User: The target is a thioredoxin-dependent peroxiredoxin from Halobacteria.

Target sequence: MTMGETIPDFTLTGAKGTEIREFTLSSVAGDRPALLVFYIYDYSPVCETQICEINDSEWLMFNDDVTVLGISTDGPYSHRQFIADEDITYPLLSDGDLTVYEACGMTEDGADGAPEPKRGLVIVDGSRTVRYRWQPDDNWDAWDTAKMRETYDVLAALSSA

Starting nanobody, numbered sequentially along the chain: QVQLVESGGGLVQAGDSLRLSCAASGLTFSSYLLGWFRQAPGREREFVASISLKNTPKYGTDSVKGRFAISRDNAKNTMYLQMNSLKPEDTAVYYCAAKDTYYDSDNLVYWGQGTQVTVSS

This is the structural model for those sequences.
Amino acid sequence: MTMGETIPDFTLTGAKGTEIREFTLSSVAGDRPALLVFYIYDYSPVCETQICEINDSEWLMFNDDVTVLGISTDGPYSHRQFIADEDITYPLLSDGDLTVYEACGMTEDGADGAPEPKRGLVIVDGSRTVRYRWQPDDNWDAWDTAKMRETYDVLAALSSA
Amino acid sequence: QVQLVESGGGLVQAGDSLRLSCAASGLTFSSYLLGWFRQAPGREREFVASISLKNTPKYGTDSVKGRFAISRDNAKNTMYLQMNSLKPEDTAVYYCAAKDTYYDSDNLVYWGQGTQVTVSS
């Protein structure tokens, strides 16, 4: 999936606060842009830093013109505990089958040719068209704080349109 | 029908203290991320403080940190901002905000109407 392409709608089980339920992108986002935060594991240090820095962005968290969803391979009970431990204020969704990862171009070929998940960010607009995409060179590269400014600029432009 | 109502603003002298309150109806604060923002004339709205569901506070700038304290009382469905050692640059309209962190309700953020704080030198 590349810039300017449309992603399909999706439904995943996830956690928000203490509630485990299904989340559908079109229902949660409506006509608003969505920041999809792809990561690998709830408690890995690199992924934890990414998730927590996004959670610390007060502009983003208090912006009702933007939807934020985290997506990882973990199950929803891991998400619920991670949310509780780190005080996360946005939903964390479970894509253990990599279906949404693949639809968003967030996979790479593993050693045996089977897909493996990639960490990164995707911003889609209200029509689910990709407007921003970023991935580190290696999943375990340190979180780059400059990405907060990049996502801010893209989301602000989309919210003001 | 959700309403957030700020109170406790007013005109004070530099060095004084004020305590702002934000009372909610139509929602239960215990499941919300809560915050205070302020806006002075001709300036963009500025983040002042937030408090998480676990009562962990965060503050916007170093000049606010150490002078202001955010708290909540979930039993009273009320949030507070204690503002100490007020300075003329604290003059602004102060807004409370609440973001739903439990429900899939379009990621709505509720805002109050604002309360004026004026600090004379």

All structures and binding outcomes here come from computation rather than measurement.

Consider L33F in the binder's CDR1, where leucine rests against the target's F62 and T89. Does it raise, lower or preserve predicted binding?

Expert: It lowers predicted binding. F33 touches the target's D87 and T89 but leaves F62, and the binder's S50 loses its hydrogen bond to target E58. The ring may be too bulky to fit where leucine does. The starting design remains the template for further mutations.

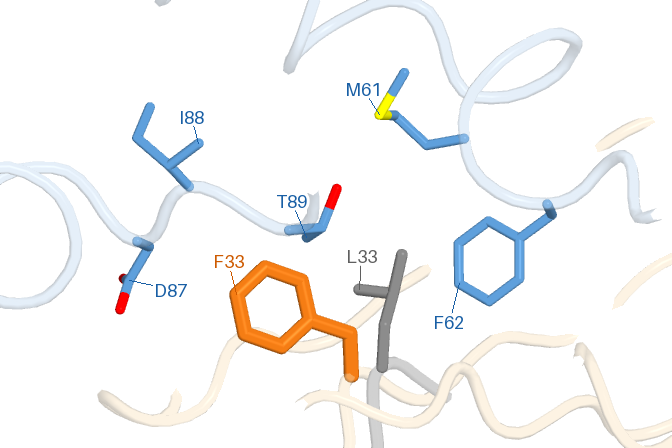
L33F, with the old side chain in gray, the new one in orange, and target residues including F62, D87 and T89 in blue. Each close-up shows one of several predicted models, with close polar atoms joined by dashes; only those that persist from model to model count as bonds in the text.

User: The binder's K54, in CDR2, hydrogen-bonds to the backbone of target A84 and D85 and touches D87. True or false: K54N is predicted to outperform the template.

Expert: False, the two are predicted to tie. Asparagine gives up those backbone bonds but forms one with D87, while a few contacts shift elsewhere. The exchange seems roughly even, and K54 stays.

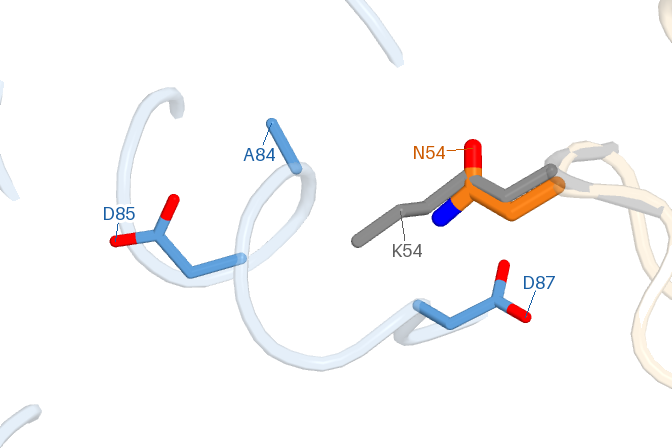
K54N beside target A84, D85 and D87.

User: In CDR3, the binder's Y102 lies against target loop residues G17 and T18. Does Y102I give the target a stronger predicted partner?

Expert: Yes, a much stronger predicted partner. I102 sits against target E19, and its backbone hydrogen-bonds to R21. The binder's Y103 and S105 also gain bonds to R21, although a few contacts elsewhere disappear. The smaller, branched side chain probably lets CDR3 settle along this target strand. This variant becomes the template.

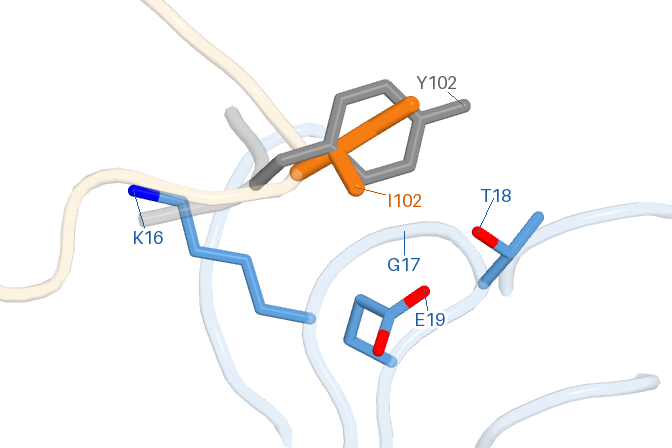
Y102I with target K16, G17, T18 and E19.

User: The binder's neighboring Y103 now leans on target E19 and bonds to R21 through its backbone. Summarise the predicted consequence of Y103Q.

Expert: Reduced binding is predicted. Glutamine loses both contacts and makes a backbone bond to target K16 instead, while the binder's I102 and S105 lose their bonds to R21. The aromatic ring may help position the loop, so Y103 stays.

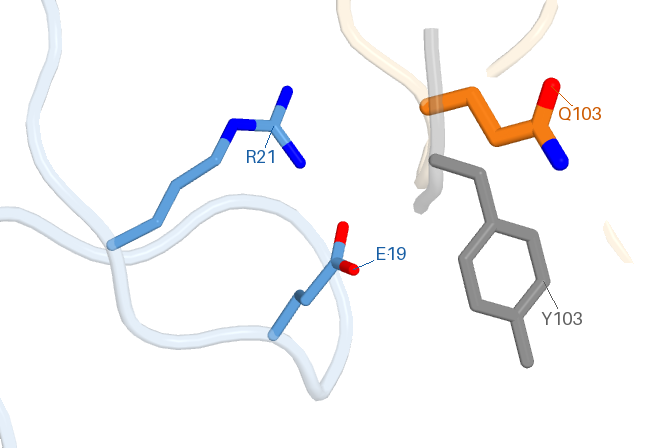
Y103Q near target E19 and R21.

User: Is Y103F, at that same contact with E19 and R21, expected to bind more tightly or more loosely than the template?

Expert: More loosely, in the prediction. Phenylalanine keeps both contacts, yet the binder's I102 leaves E19 and S105 loses its bond to R21. Only a hydroxyl is removed, so the effect may be indirect, through the neighbors. The template is unchanged.

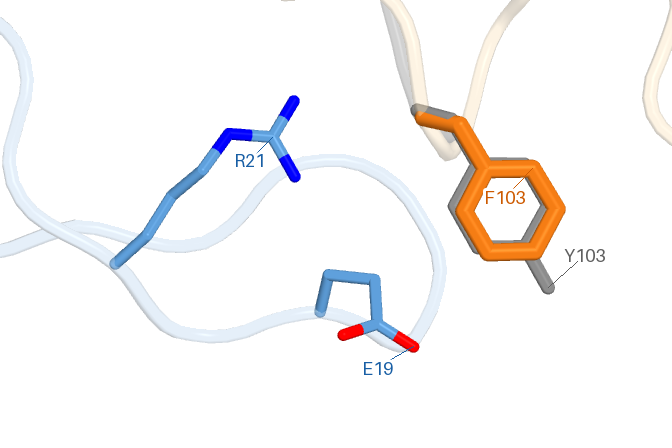
Y103F near target E19 and R21.

User: The binder's K58, in CDR2, forms a salt bridge with D56 on a target helix. Does K58F improve predicted binding?

Expert: No, it is a large predicted regression. The variant cannot be placed reliably on the target, so its contacts are unknown. Phenylalanine cannot pair with a carboxylate, which suggests that the positive charge matters. K58 stays.

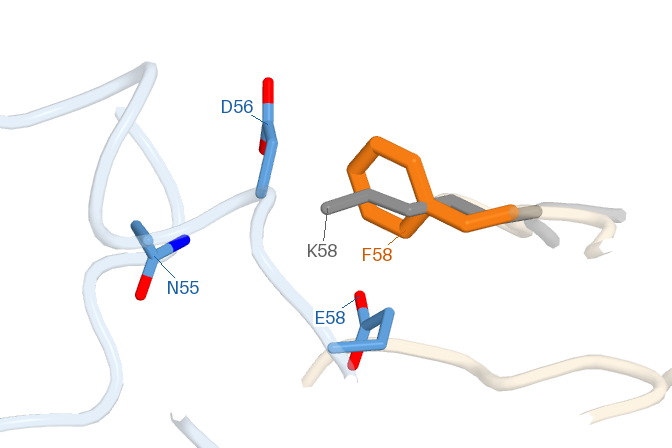
K58F with target N55, D56 and E58.

User: Consider T101V in CDR3, where threonine touches target T89 and makes a backbone-to-backbone hydrogen bond with G17. Does predicted binding rise, fall or hold?

Expert: Predicted binding rises, and the mutation joins the template. Valine has nearly the same shape, with a methyl replacing the hydroxyl, and keeps the same contacts, so they do not explain the gain.

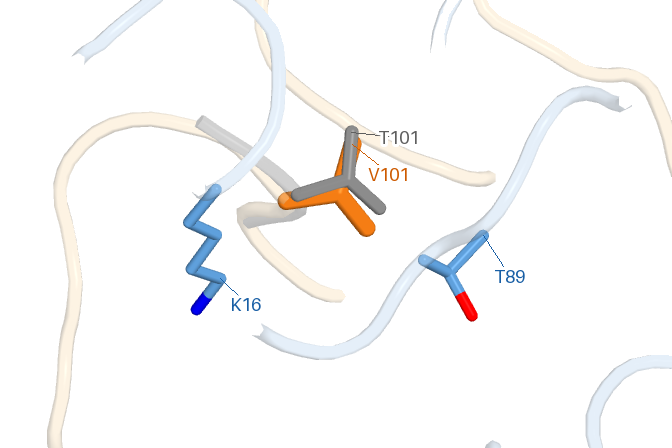
T101V with target K16 and T89.

User: The binder's S105, also in CDR3, hydrogen-bonds to target R21. True or false: S105D is predicted to outperform the template.

Expert: True, it is predicted to do better. Aspartate forms a salt bridge with R21 and also reaches target F23 and V28. A negative charge facing the arginine, plus the extra packing, probably accounts for the gain. The template now carries Y102I, T101V and S105D.

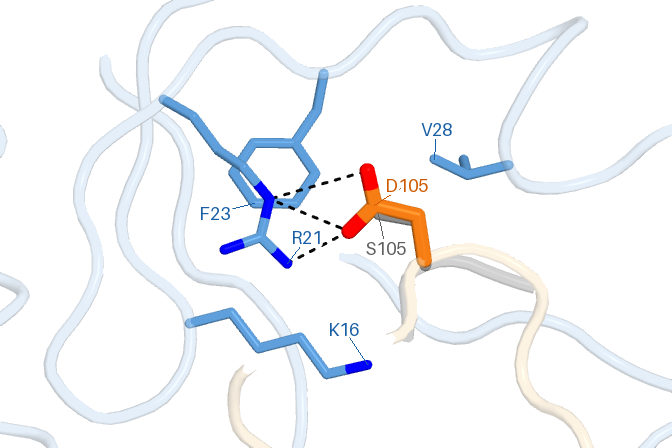
S105D among target K16, R21, F23 and V28.

User: In CDR2, the binder's S52 touches and hydrogen-bonds to target D87. Does S52D make a stronger predicted partner?

Expert: No, a weaker predicted one. The hydrogen bond gives way to two nearby negative charges, which likely repel. The binder's K54 gains a salt bridge with D87, but V109 loses a backbone bond to target D64. S52 stays.

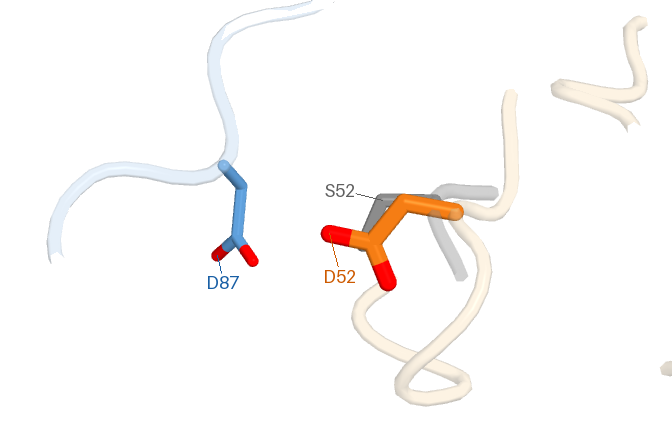
S52D next to target D87.

User: Summarise the predicted consequence of D105G, at the binder position that pairs with target R21 and contacts F23 and V28.

Expert: Predicted binding is greatly reduced. Glycine only grazes target K16, R21 and V28. Without a side chain it offers neither serine's hydrogen bond nor aspartate's salt bridge, and it may also loosen the loop. D105 stays.

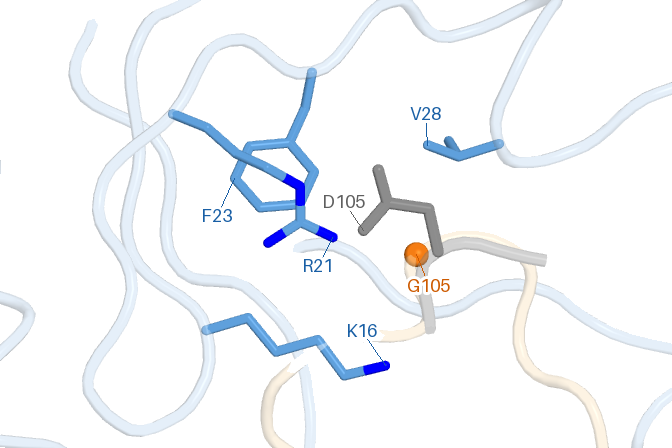
D105G among target K16, R21, F23 and V28.

User: The binder's V109, late in CDR3, sits against target F62 and D64 and bonds to D64 through its backbone. Is V109D expected to bind more tightly or more loosely?

Expert: Much more loosely, by prediction. Aspartate still touches both residues and bonds to the backbone of target N63, but the bond to D64 is gone. A negative charge between an aromatic ring and another acid is probably costly, so valine stays.

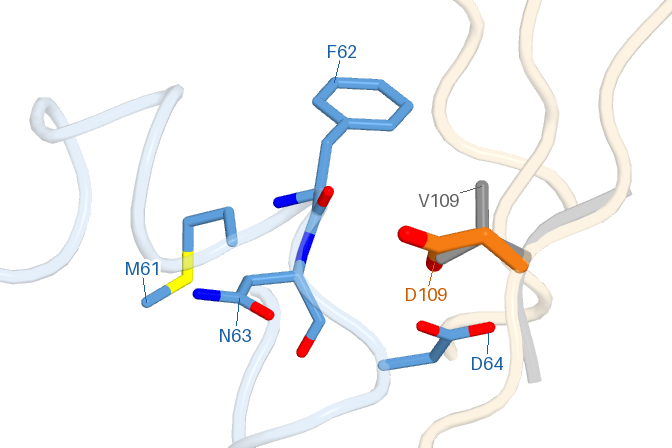
V109D with target M61, F62, N63 and D64.

User: The binder's Y103 still contacts target E19 and R21. Does Y103F improve predicted binding now that the template has V101 and D105?

Expert: No, predicted binding is neither better nor worse. Phenylalanine keeps both contacts, and this time its neighbors keep theirs. The hydroxyl's value may depend on the surrounding loop. Y103 stays.

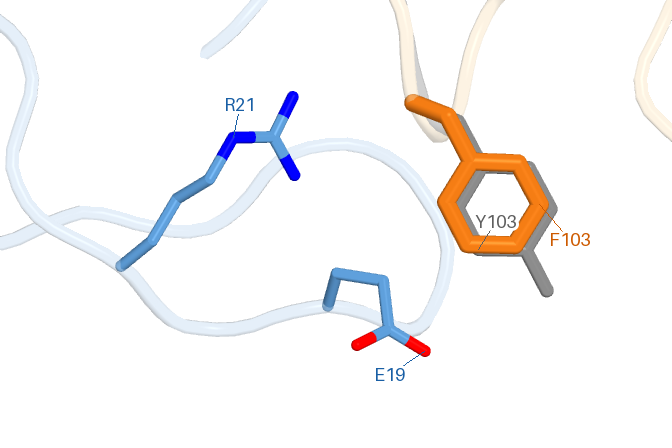
Y103F in the current template, near target E19 and R21.

User: Consider the reversal V101T, where the binder's valine touches target T89 and shares a backbone bond with G17. What happens to predicted binding?

Expert: Predicted binding is about preserved, with the same contacts. Valine's earlier advantage does not show with D105 present, so it may be marginal or depend on context. The template keeps V101.

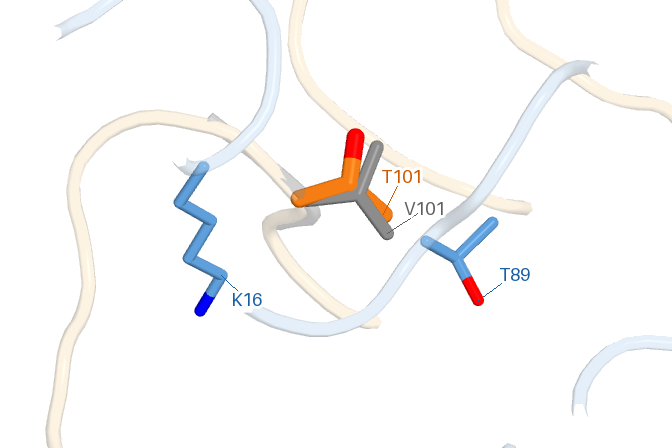
V101T with target K16 and T89.

User: The binder's D100, in CDR3, only brushes target K16. True or false: D100P is predicted to outperform the template.

Expert: False, it is predicted to fall far short. Proline also makes little contact, but further along the binder, I102 loses its bond to target R21, Y103 leaves E19 and D105 leaves F23. Proline's constrained backbone probably distorts the loop. D100 stays.

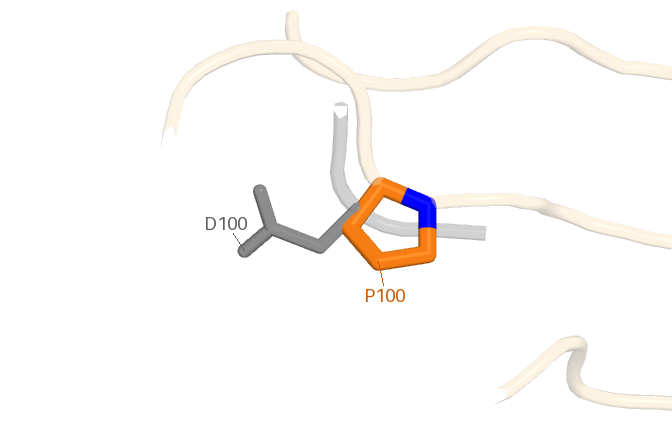
D100P, with no target residue close enough to be drawn.

User: The binder's N107, in CDR3, hydrogen-bonds to the backbone of target N63 and V66. Does N107D give a stronger predicted partner?

Expert: No, an equivalent one in the prediction. Aspartate lacks the amide that can donate hydrogen bonds, and it forms a salt bridge with target R32 instead. The loss and gain seem to cancel, and N107 stays.

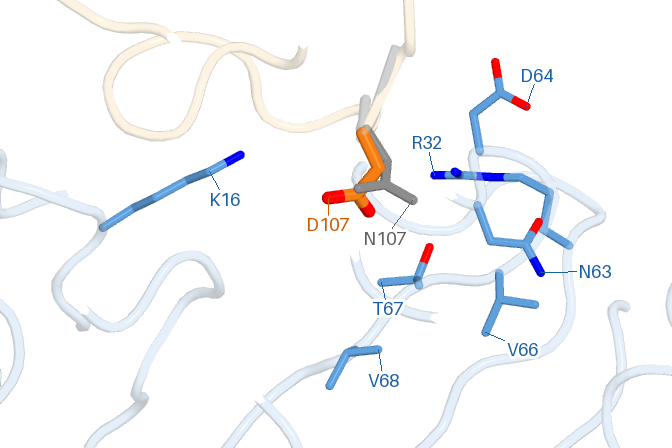
N107D with target residues including R32, N63 and V66.

User: Summarise the predicted consequence of Y103G, which removes the binder's ring from target E19 at a position whose backbone bonds to R21.

Expert: Reduced binding is predicted. Glycine makes backbone bonds to target K16 and R21 but loses the packing on E19. The binder's D106 gains salt bridges with K16 and R21, while D105 loses its own, and I102 and D104 lose backbone bonds. As with glutamine, removing the ring appears to rearrange the loop. Y103 stays.

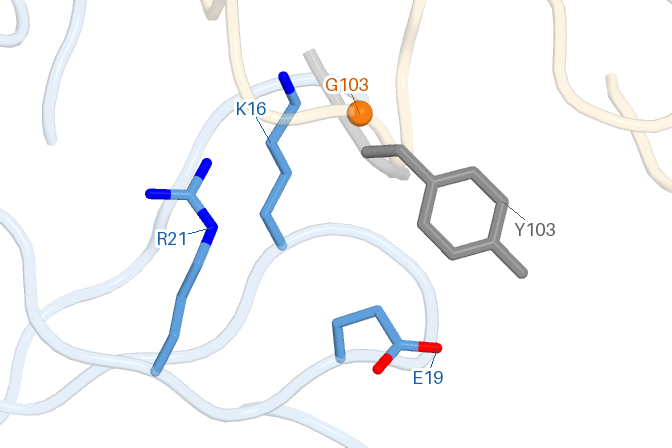
Y103G with target K16, E19 and R21.

User: Which design comes out best, and what does this target want from a binder?

Expert: The best carries T101V, Y102I and S105D. It has a confidently modelled interface and is predicted to bind far better than the starting nanobody.

Final sequence: QVQLVESGGGLVQAGDSLRLSCAASGLTFSSYLLGWFRQAPGREREFVASISLKNTPKYGTDSVKGRFAISRDNAKNTMYLQMNSLKPEDTAVYYCAAKDVIYDDDNLVYWGQGTQVTVSS

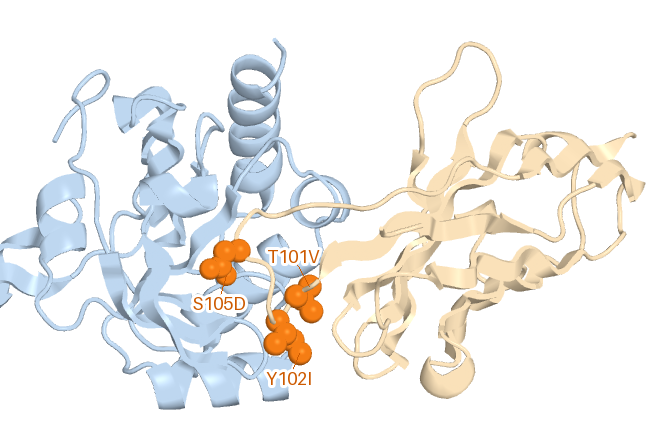
The final complex, with the target in pale blue, the binder in pale orange and the mutated side chains as orange spheres.

The predictions favor a CDR3 that lies along the target's K16 to F23 stretch. That means isoleucine at binder position 102, an aromatic ring at 103, most reliably tyrosine, and aspartate at 105 facing target R21. Valine at 101 has at most an uncertain edge over threonine.

Around target F62, they favor modest hydrophobic side chains, the binder's L33 and V109. In CDR2, they favor lysine at 58 opposite target D56 and a neutral serine at 52 opposite D87. Binder positions 54 and 107 each tolerate the polar alternative tried.

The predictions argue against acids at binder positions 52 and 109, which face target acids, and against phenylalanine at 33 or 58. They also disfavor proline at 100 and glycine at 103 or 105, which probably disturb the loop's fit to the target.